The target was a SKP1-like protein from Mesangiospermae.

Target sequence: MSSTTKKITLKSSDNETFEVPEAVALELQTIKHMIKDDCTDNGILVPNVTGQILAKVIEYCKKHIDAASSDEKPSEDDLKNWDAEFVKVHQTTLFDLILAANDLNIKSLLDLTCQYVADMIKGKTPEEIRKTFNIKNDFTPEEEEEVRRENQWAVE

Starting binder sequence: MSEIEGIYRVLRRIERALEEDALSQAEVDELVDRFERRHDPRSSRILRILVEPALKRYRERRRQ

Modelled complex:
Amino acid sequence: MSSTTKKITLKSSDNETFEVPEAVALELQTIKHMIKDDCTDNGILVPNVTGQILAKVIEYCKKHIDAASSDEKPSEDDLKNWDAEFVKVHQTTLFDLILAANDLNIKSLLDLTCQYVADMIKGKTPEEIRKTFNIKNDFTPEEEEEVRRENQWAVE
Amino acid sequence: MSEIEGIYRVLRRIERALEEDALSQAEVDELVDRFERRHDPRSSRILRILVEPALKRYRERRRQ
């Protein structure tokens, strides 16, 4: 009985295809039932996730699956360092990863990306955030003043 | 790019206000609603996802 790791074909919303081990595909919780019901003949569409983002999601899941099951398990610090480098991406990619992790119900990826955002903005003023990203203020001066006044009467 | 700044500004404001007990849940909802009126649905979804951990921590503190 010749046995290979079962492969699942995933399709992105822009029609890129990826062949991944079944263990990796099962990390995408929202499509898990299609795999378990053996509804994989033409690949599984991952809606609203581009190939670029799906490739990164697969990379993350592969790394963590391999780390959990390998004979030479990396140290906890090694995996933390890998995660730290993984999230060092452009801001648009980071937000696309957040949406994808949320939609696919990949809790560890969602926690990682949300924590990275929280760490990035910690202790920063709106001006510091704007300077860091060289972006314009979304609010008009009148809107900022209105929000500031509303917040002043709130209990500290 | 303005979408990204908007998300970060509102998120930071909400997190600080919740940590200081300066805003209620209803006031946070109004800030999110205001953001949604000026920004696209994708940015609004992102903000709601990012705000939830801060709201969860706030609710847990109030139970104690």
């Amino acid at each position: 009985m010749s046995s290979t790791t079962k492969k699942i074909t995933l399709k992105s919303s822009d029609n890129e295809t990826f062949e991944v081990p079944e263990a990796v595909a099962l990390e995408l919780q929202t499509i898990k039932h299609m795999i378990k019901d053996d509804c994989t003949d033409n690949g599984i569409l991952v809606p609203n996730v581009t190939g670029q983002i799906l490739a990164k999601v697969i990379e993350y899941c592969k790394k963590h699956i391999d780390a959990a099951s390998s004979d030479e398990k990396p140290s906890e610090d090694d995996l933390k360092n890998w995660d730290a480098e993984f999230v060092k991406v452009h801001q648009t990619t980071l937000f696309d990863l957040i949406l994808a992790a949320n939609d696919l119900n990949i809790k560890s990826l969602l926690d990682l990306t949300c924590q990275y955002v929280a760490d990035m903005i910690k202790g920063k003023t709106p001006e510091e955030i704007r300077k860091t990203f060289n972006i314009k203020n979304d609010f008009t001066p009148e809107e900022e003043e209105e929000v500031r006044r509303e917040n002043q009467w709130a209990v500290e | 790019m303005s979408e990204i700044e908007g998300i970060y500004r509102v998120l930071r404001r909400i997190e600080r206000a919740l940590e200081e007990d300066a805003l209620s849940q209803a006031e946070v909802d109004e800030l999110v609603d205001r953001f949604e009126r000026r920004h696209d649905p994708r940015s609004s979804r992102i903000l709601r996802i990012l705000v939830e951990p801060a709201l969860k921590r706030y609710r847990e503190r109030r139970r104690q």

All structures and binding effects reported here were predicted, not measured.

## Round 1

When D21→F + R34→W was introduced, predicted binding declined sharply. On the binder's second helix, R34 had formed a salt bridge with target E150. Tryptophan lay against target V147 and E150 and hydrogen-bonded to the latter, but the lost charge pairing may have mattered more. Loop position 21 had no stable contact in either form.

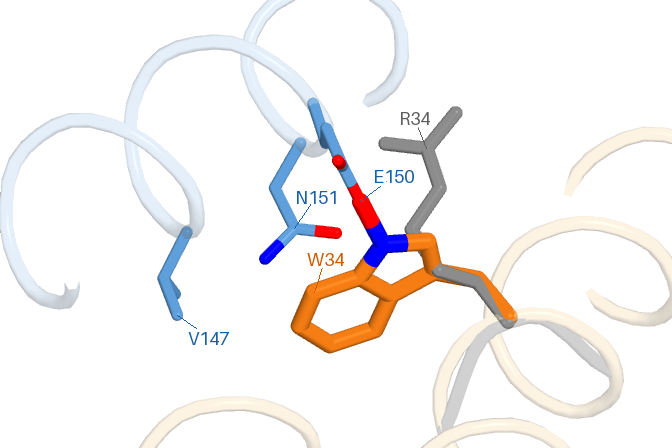
R34→W near target V147, E150 and N151, with the old side chain gray, the new one orange and target residues blue. These views use one predicted model apiece and draw its polar contacts as dashes; the text follows the consensus of the predictions, so the two can differ.

## Round 2

Under E5→F + A22→L + L50→S, the modelled interface became much weaker. Binder L50, on the third helix, had rested against target C114 and V117, whereas small, polar serine only grazed I98 and C114, probably leaving this hydrophobic patch underfilled. Binder F5 kept contact with target R130 and traded I135 for P126 and I129. Loop position 22 lost a marginal contact.

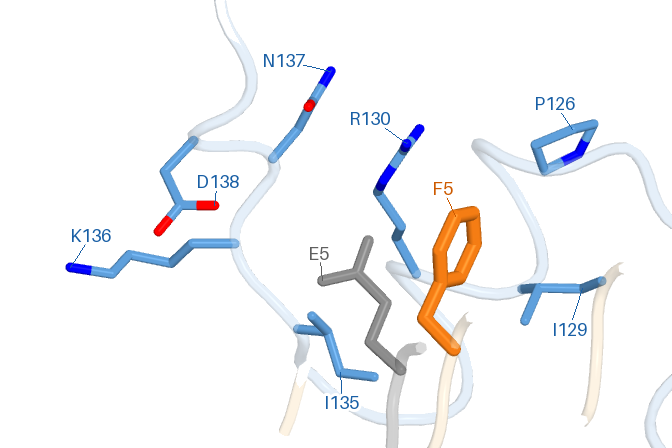
E5→F near target P126, I129, R130 and I135.

## Round 3

L11→I + I46→F rendered the binder far less potent in the prediction. Binder L11 had contacted target I121, and binder I46 had sat against target F95 and L99. Both replacements were hydrophobic, so shape may have mattered, but the variant could not be placed reliably.

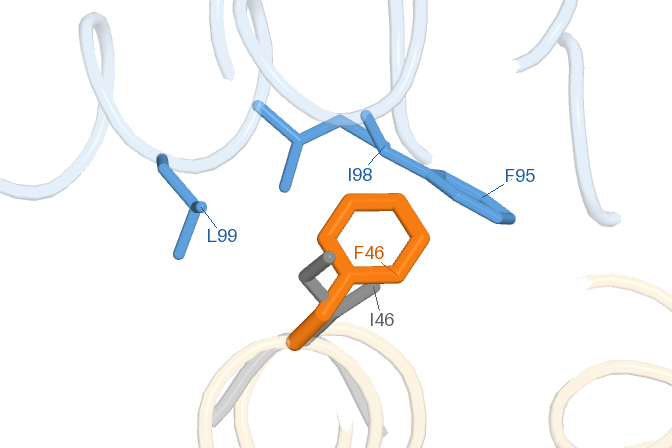
I46→F near target F95, I98 and L99, overlaid on the earlier pose.

## Round 4

Once Y8→V + E20→G was introduced, the predicted interaction weakened. On the binder's first helix, Y8 had hydrogen-bonded to target Q91 and nestled among F95, V117, I121, I129 and F133. Valine reached only I121, I129 and F133, suggesting it was too short for this pocket. Position 20 had no stable contact, although glycine may have destabilized the helix.

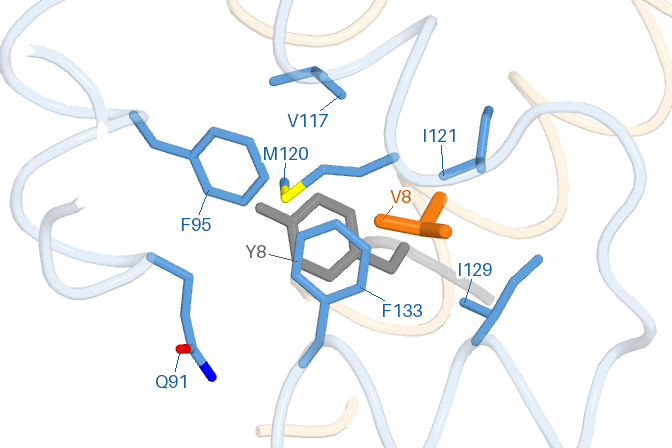
Y8→V near target Q91, F95, I121, I129 and F133.

## Round 5

For Y8→D + R16→M + R45→K, the computed verdict was a large loss. No reliable pose emerged. Aspartate would put a charge in the largely hydrophobic pocket of binder Y8, a plausible cause. Binder R45 had also contacted target L99 and paired with D103, while binder R16 had no stable partner.

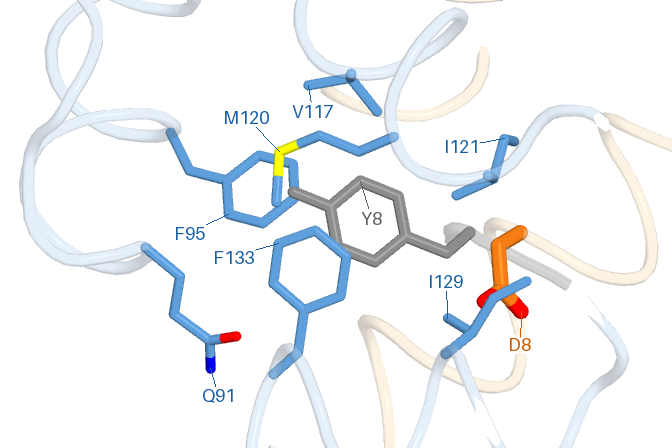
Y8→D near target Q91, F95, V117 and I121.

## Round 6

According to the structural model, M1→F + I7→L + R34→F greatly decreased binding. Binder M1 had touched target I135, and binder I7 target F95. Phenylalanine at 34, like tryptophan earlier, could not form the salt bridge to target E150. With the placement uncertain, the individual effects remained unresolved.

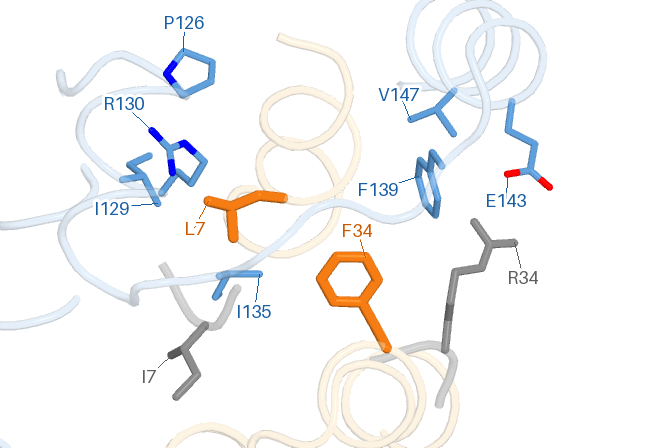
R34→F + I7→L, with target P126, R130, I135, F139 and V147.

## Round 7

When A22→Y + I46→F + L50→K entered the working design, predicted binding fell steeply. The variant had no dependable pose. Lysine brought a charge to the position facing target C114 and V117, and phenylalanine added bulk beside target F95 and L99; either could have disrupted the third helix's fit. Binder A22 had been peripheral.

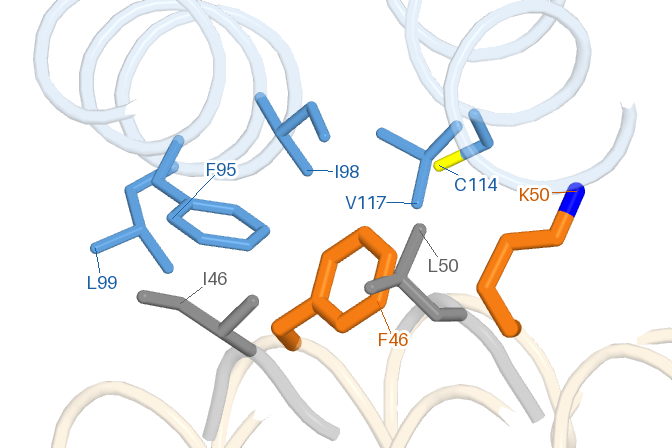
I46→F + L50→K near target F95, L99, C114 and V117.

## Round 8

Under I7→Y + I46→Q, the interface was expected to be far weaker. Both binder isoleucines had leaned on target F95. A larger ring and a polar amide may have suited that nonpolar surface poorly, although the complex was too uncertain to show this.

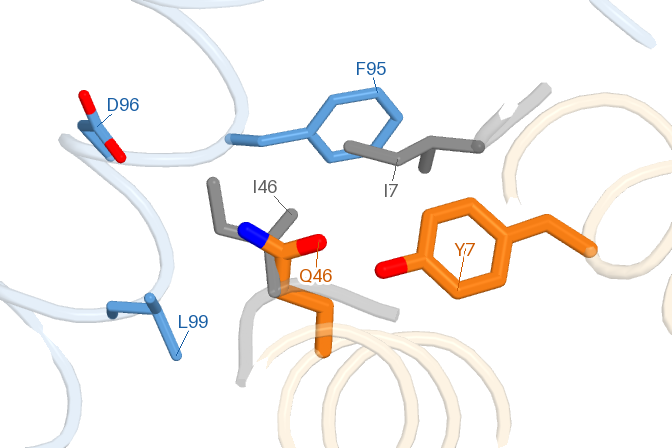
I46→Q + I7→Y near target F95, D96 and L99.

## Round 9

Y8→F + R42→S + I49→L left the binder with much lower predicted potency. Phenylalanine lacked the hydroxyl for bonding to target Q91, and serine lacked the charge that had paired binder R42 with target D96. Leucine reshaped a side chain that had met target I98 and N102. No trustworthy pose was obtained, and the loss could not be assigned to the hydroxyl alone.

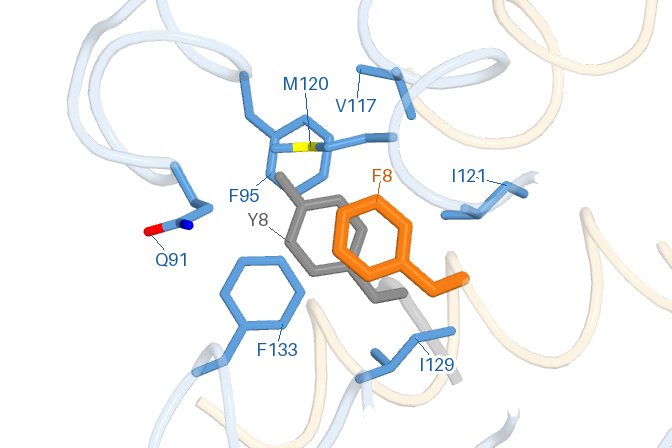
Y8→F near target Q91, F95, I121 and F133.

## Round 10

Once E5→D + V10→W + L23→Q was introduced, the modelled interaction weakened. The shorter binder D5 kept target I135 but no longer reached R130, and binder R12 lost its side-on contact with target I121. These losses may have outweighed a new contact between binder W10 and target F139. Loop position 23 lost only a faint contact.

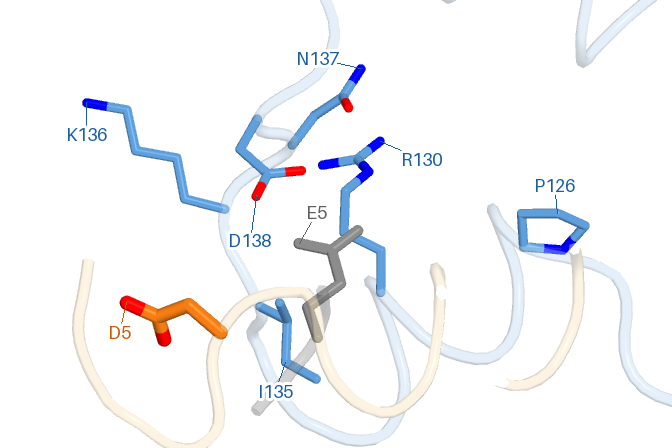
E5→D near target R130, I135 and D138.

## Round 11

The prediction for Y8→L + D21→K + R42→Y was a large loss. Binder L8 retained target F95, I129 and F133 but lost Q91, V117 and I121. Binder Y42 stayed against target L99, with a hydrogen bond to D96 replacing the salt bridge. Both changes plausibly loosened the interface; position 21 remained uninvolved.

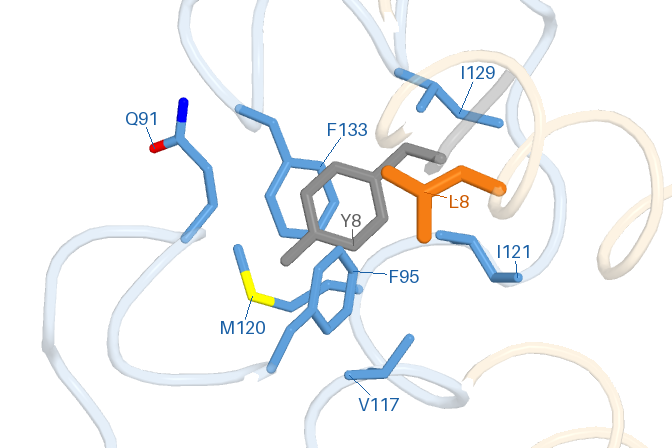
Y8→L near target Q91, F95, I129 and F133.

## Round 12

In the structural model, I4→V + I46→L + L50→F decreased binding substantially. Each replacement kept its contacts and added others: binder V4 reached target F133 and I135, while binder L46 and F50 reached target I98. However, binder E5, I7 and R9 lost contact with target I135, F95 and P126, respectively. The altered shapes may have shifted the first helix.

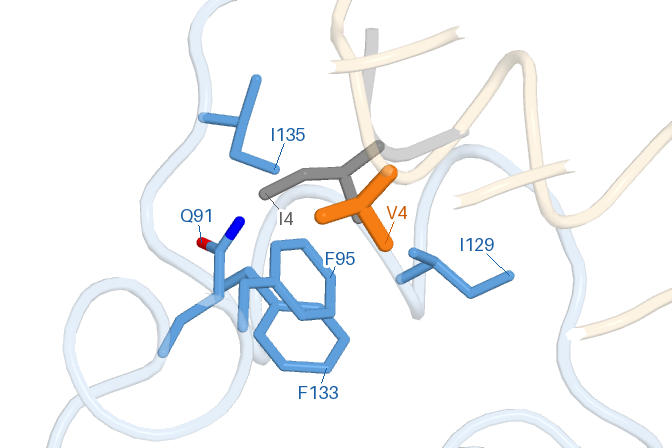
I4→V near target Q91, F95, F133 and I135, with the old binder overlaid on the new pose.

## Round 13

When R12→W + E20→R was introduced, predicted binding improved. Binder R12 had contacted target I121 and hydrogen-bonded to the backbone of I121 and K124. Tryptophan kept the K124 bond and spread over target K124, T125, P126, I129 and A154. Its broad ring, able both to cover nonpolar surface and to donate a hydrogen bond, probably suited this site. Binder R20 only brushed target V155 and E156, but its contribution was not isolated. Both replacements were carried forward.

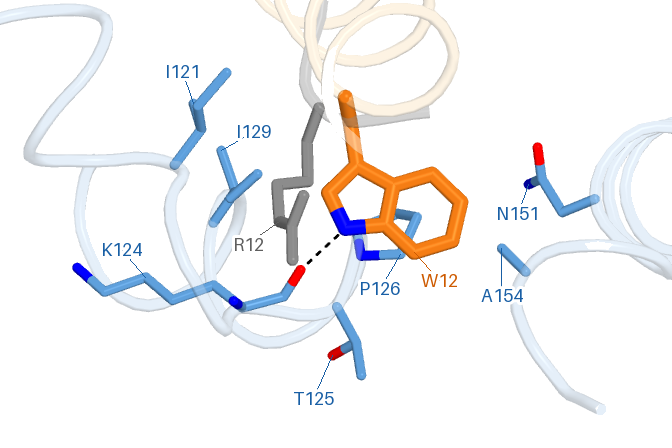
R12→W near target I121, K124, P126 and I129.

## Round 14

Under R13→K + E27→K, the predicted interface was about as strong as in the working design. Binder position 13 lost a glancing contact with target W153, and binder K27 gained a salt bridge to target E146. Exposed charge pairs often add little because water competes for them, which may have applied here. Neither replacement was kept.

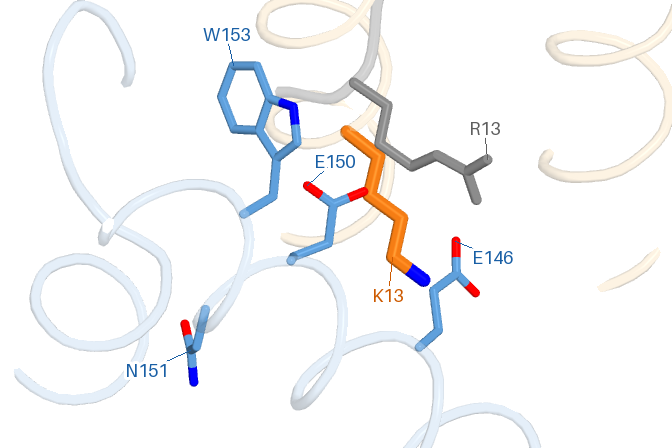
R13→K near target E146, E150 and W153.

## Round 15

R16→Q + R20→Y + I49→R made the binder far less potent, as modelled. Binder I49 had covered target I98, L99 and N102; arginine lost L99 and placed a charge beside hydrophobic I98, a likely penalty. Binder Q16 only skimmed target G123 and A154, and binder Y20 had no stable contact.

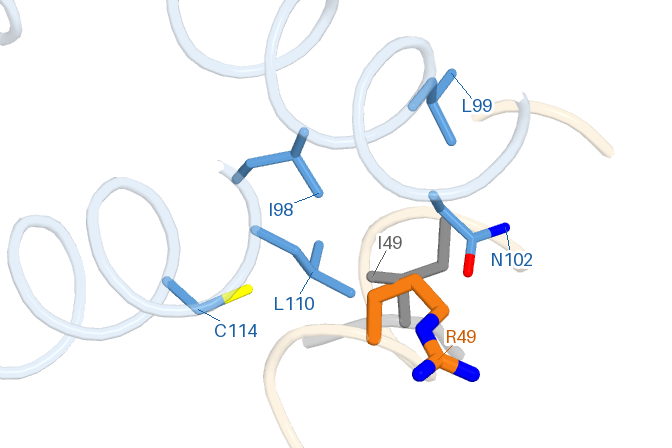
I49→R near target I98, L99 and N102.

## Round 16

Once M1→P + P53→N + R62→K was introduced, the predicted interaction strengthened. Binder P53 had made no stable contact, whereas asparagine hydrogen-bonded to target D111 and lay against C114. Removing a proline may also have regularized the third helix. Binder position 1 kept only a slight contact with target F139, and position 62 stayed unengaged. Position 53 offered the likeliest explanation, though it was not tested alone. All these replacements were kept.

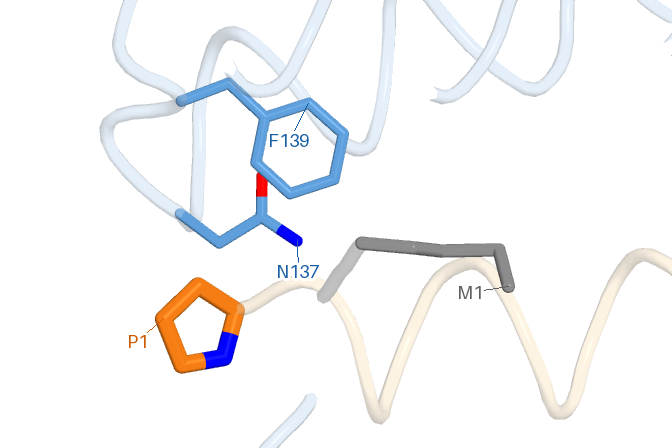
M1→P near target N137 and F139, with the old binder overlaid on the new pose.

## Overall design

The best design carried M1→P + R12→W + E20→R + P53→N + R62→K. Its interface was confidently modelled, and its predicted binding was far better than the starting binder's.

Final binder sequence: PSEIEGIYRVLWRIERALERDALSQAEVDELVDRFERRHDPRSSRILRILVENALKRYRERKRQ

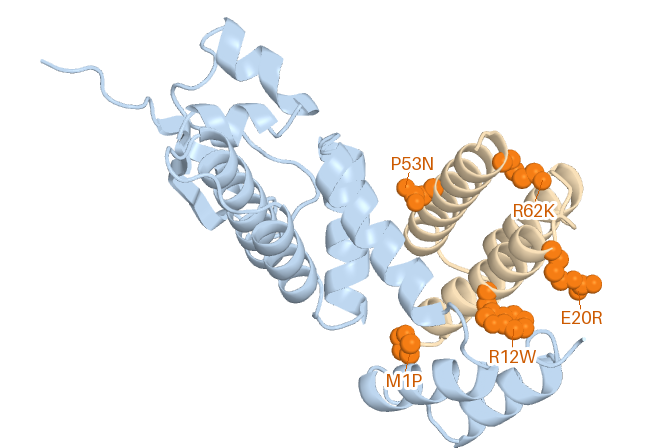
The final complex, with the target pale blue, the binder pale orange and side chains that differ from the start as orange spheres.

## What the predictions favored

The predictions favored closely fitted hydrophobic side chains on the binder's first and third helices. On the first, Y8 filled the pocket around target F95, V117, I121, I129 and F133 while bonding to Q91. Binder I4, I7 and L11 flanked it with aliphatic contacts, and W12 covered target P126 and I129 while bonding to the K124 backbone. On the third, binder I46, I49 and L50 covered target F95, I98, L99, C114 and V117.

Polar partners bordered this core: binder E5 with target R130, R9 with E150, R42 with D96, R45 with D103, and N53 and K56 with D111.

The predictions argued against replacing binder Y8, putting polar or charged groups at 46, 49 or 50, and removing the arginine at 34 or 42. Even hydrophobic swaps at 46, 49 and 50 appeared only in variants with weaker predicted binding. Because every round combined replacements, these preferences remained inferences.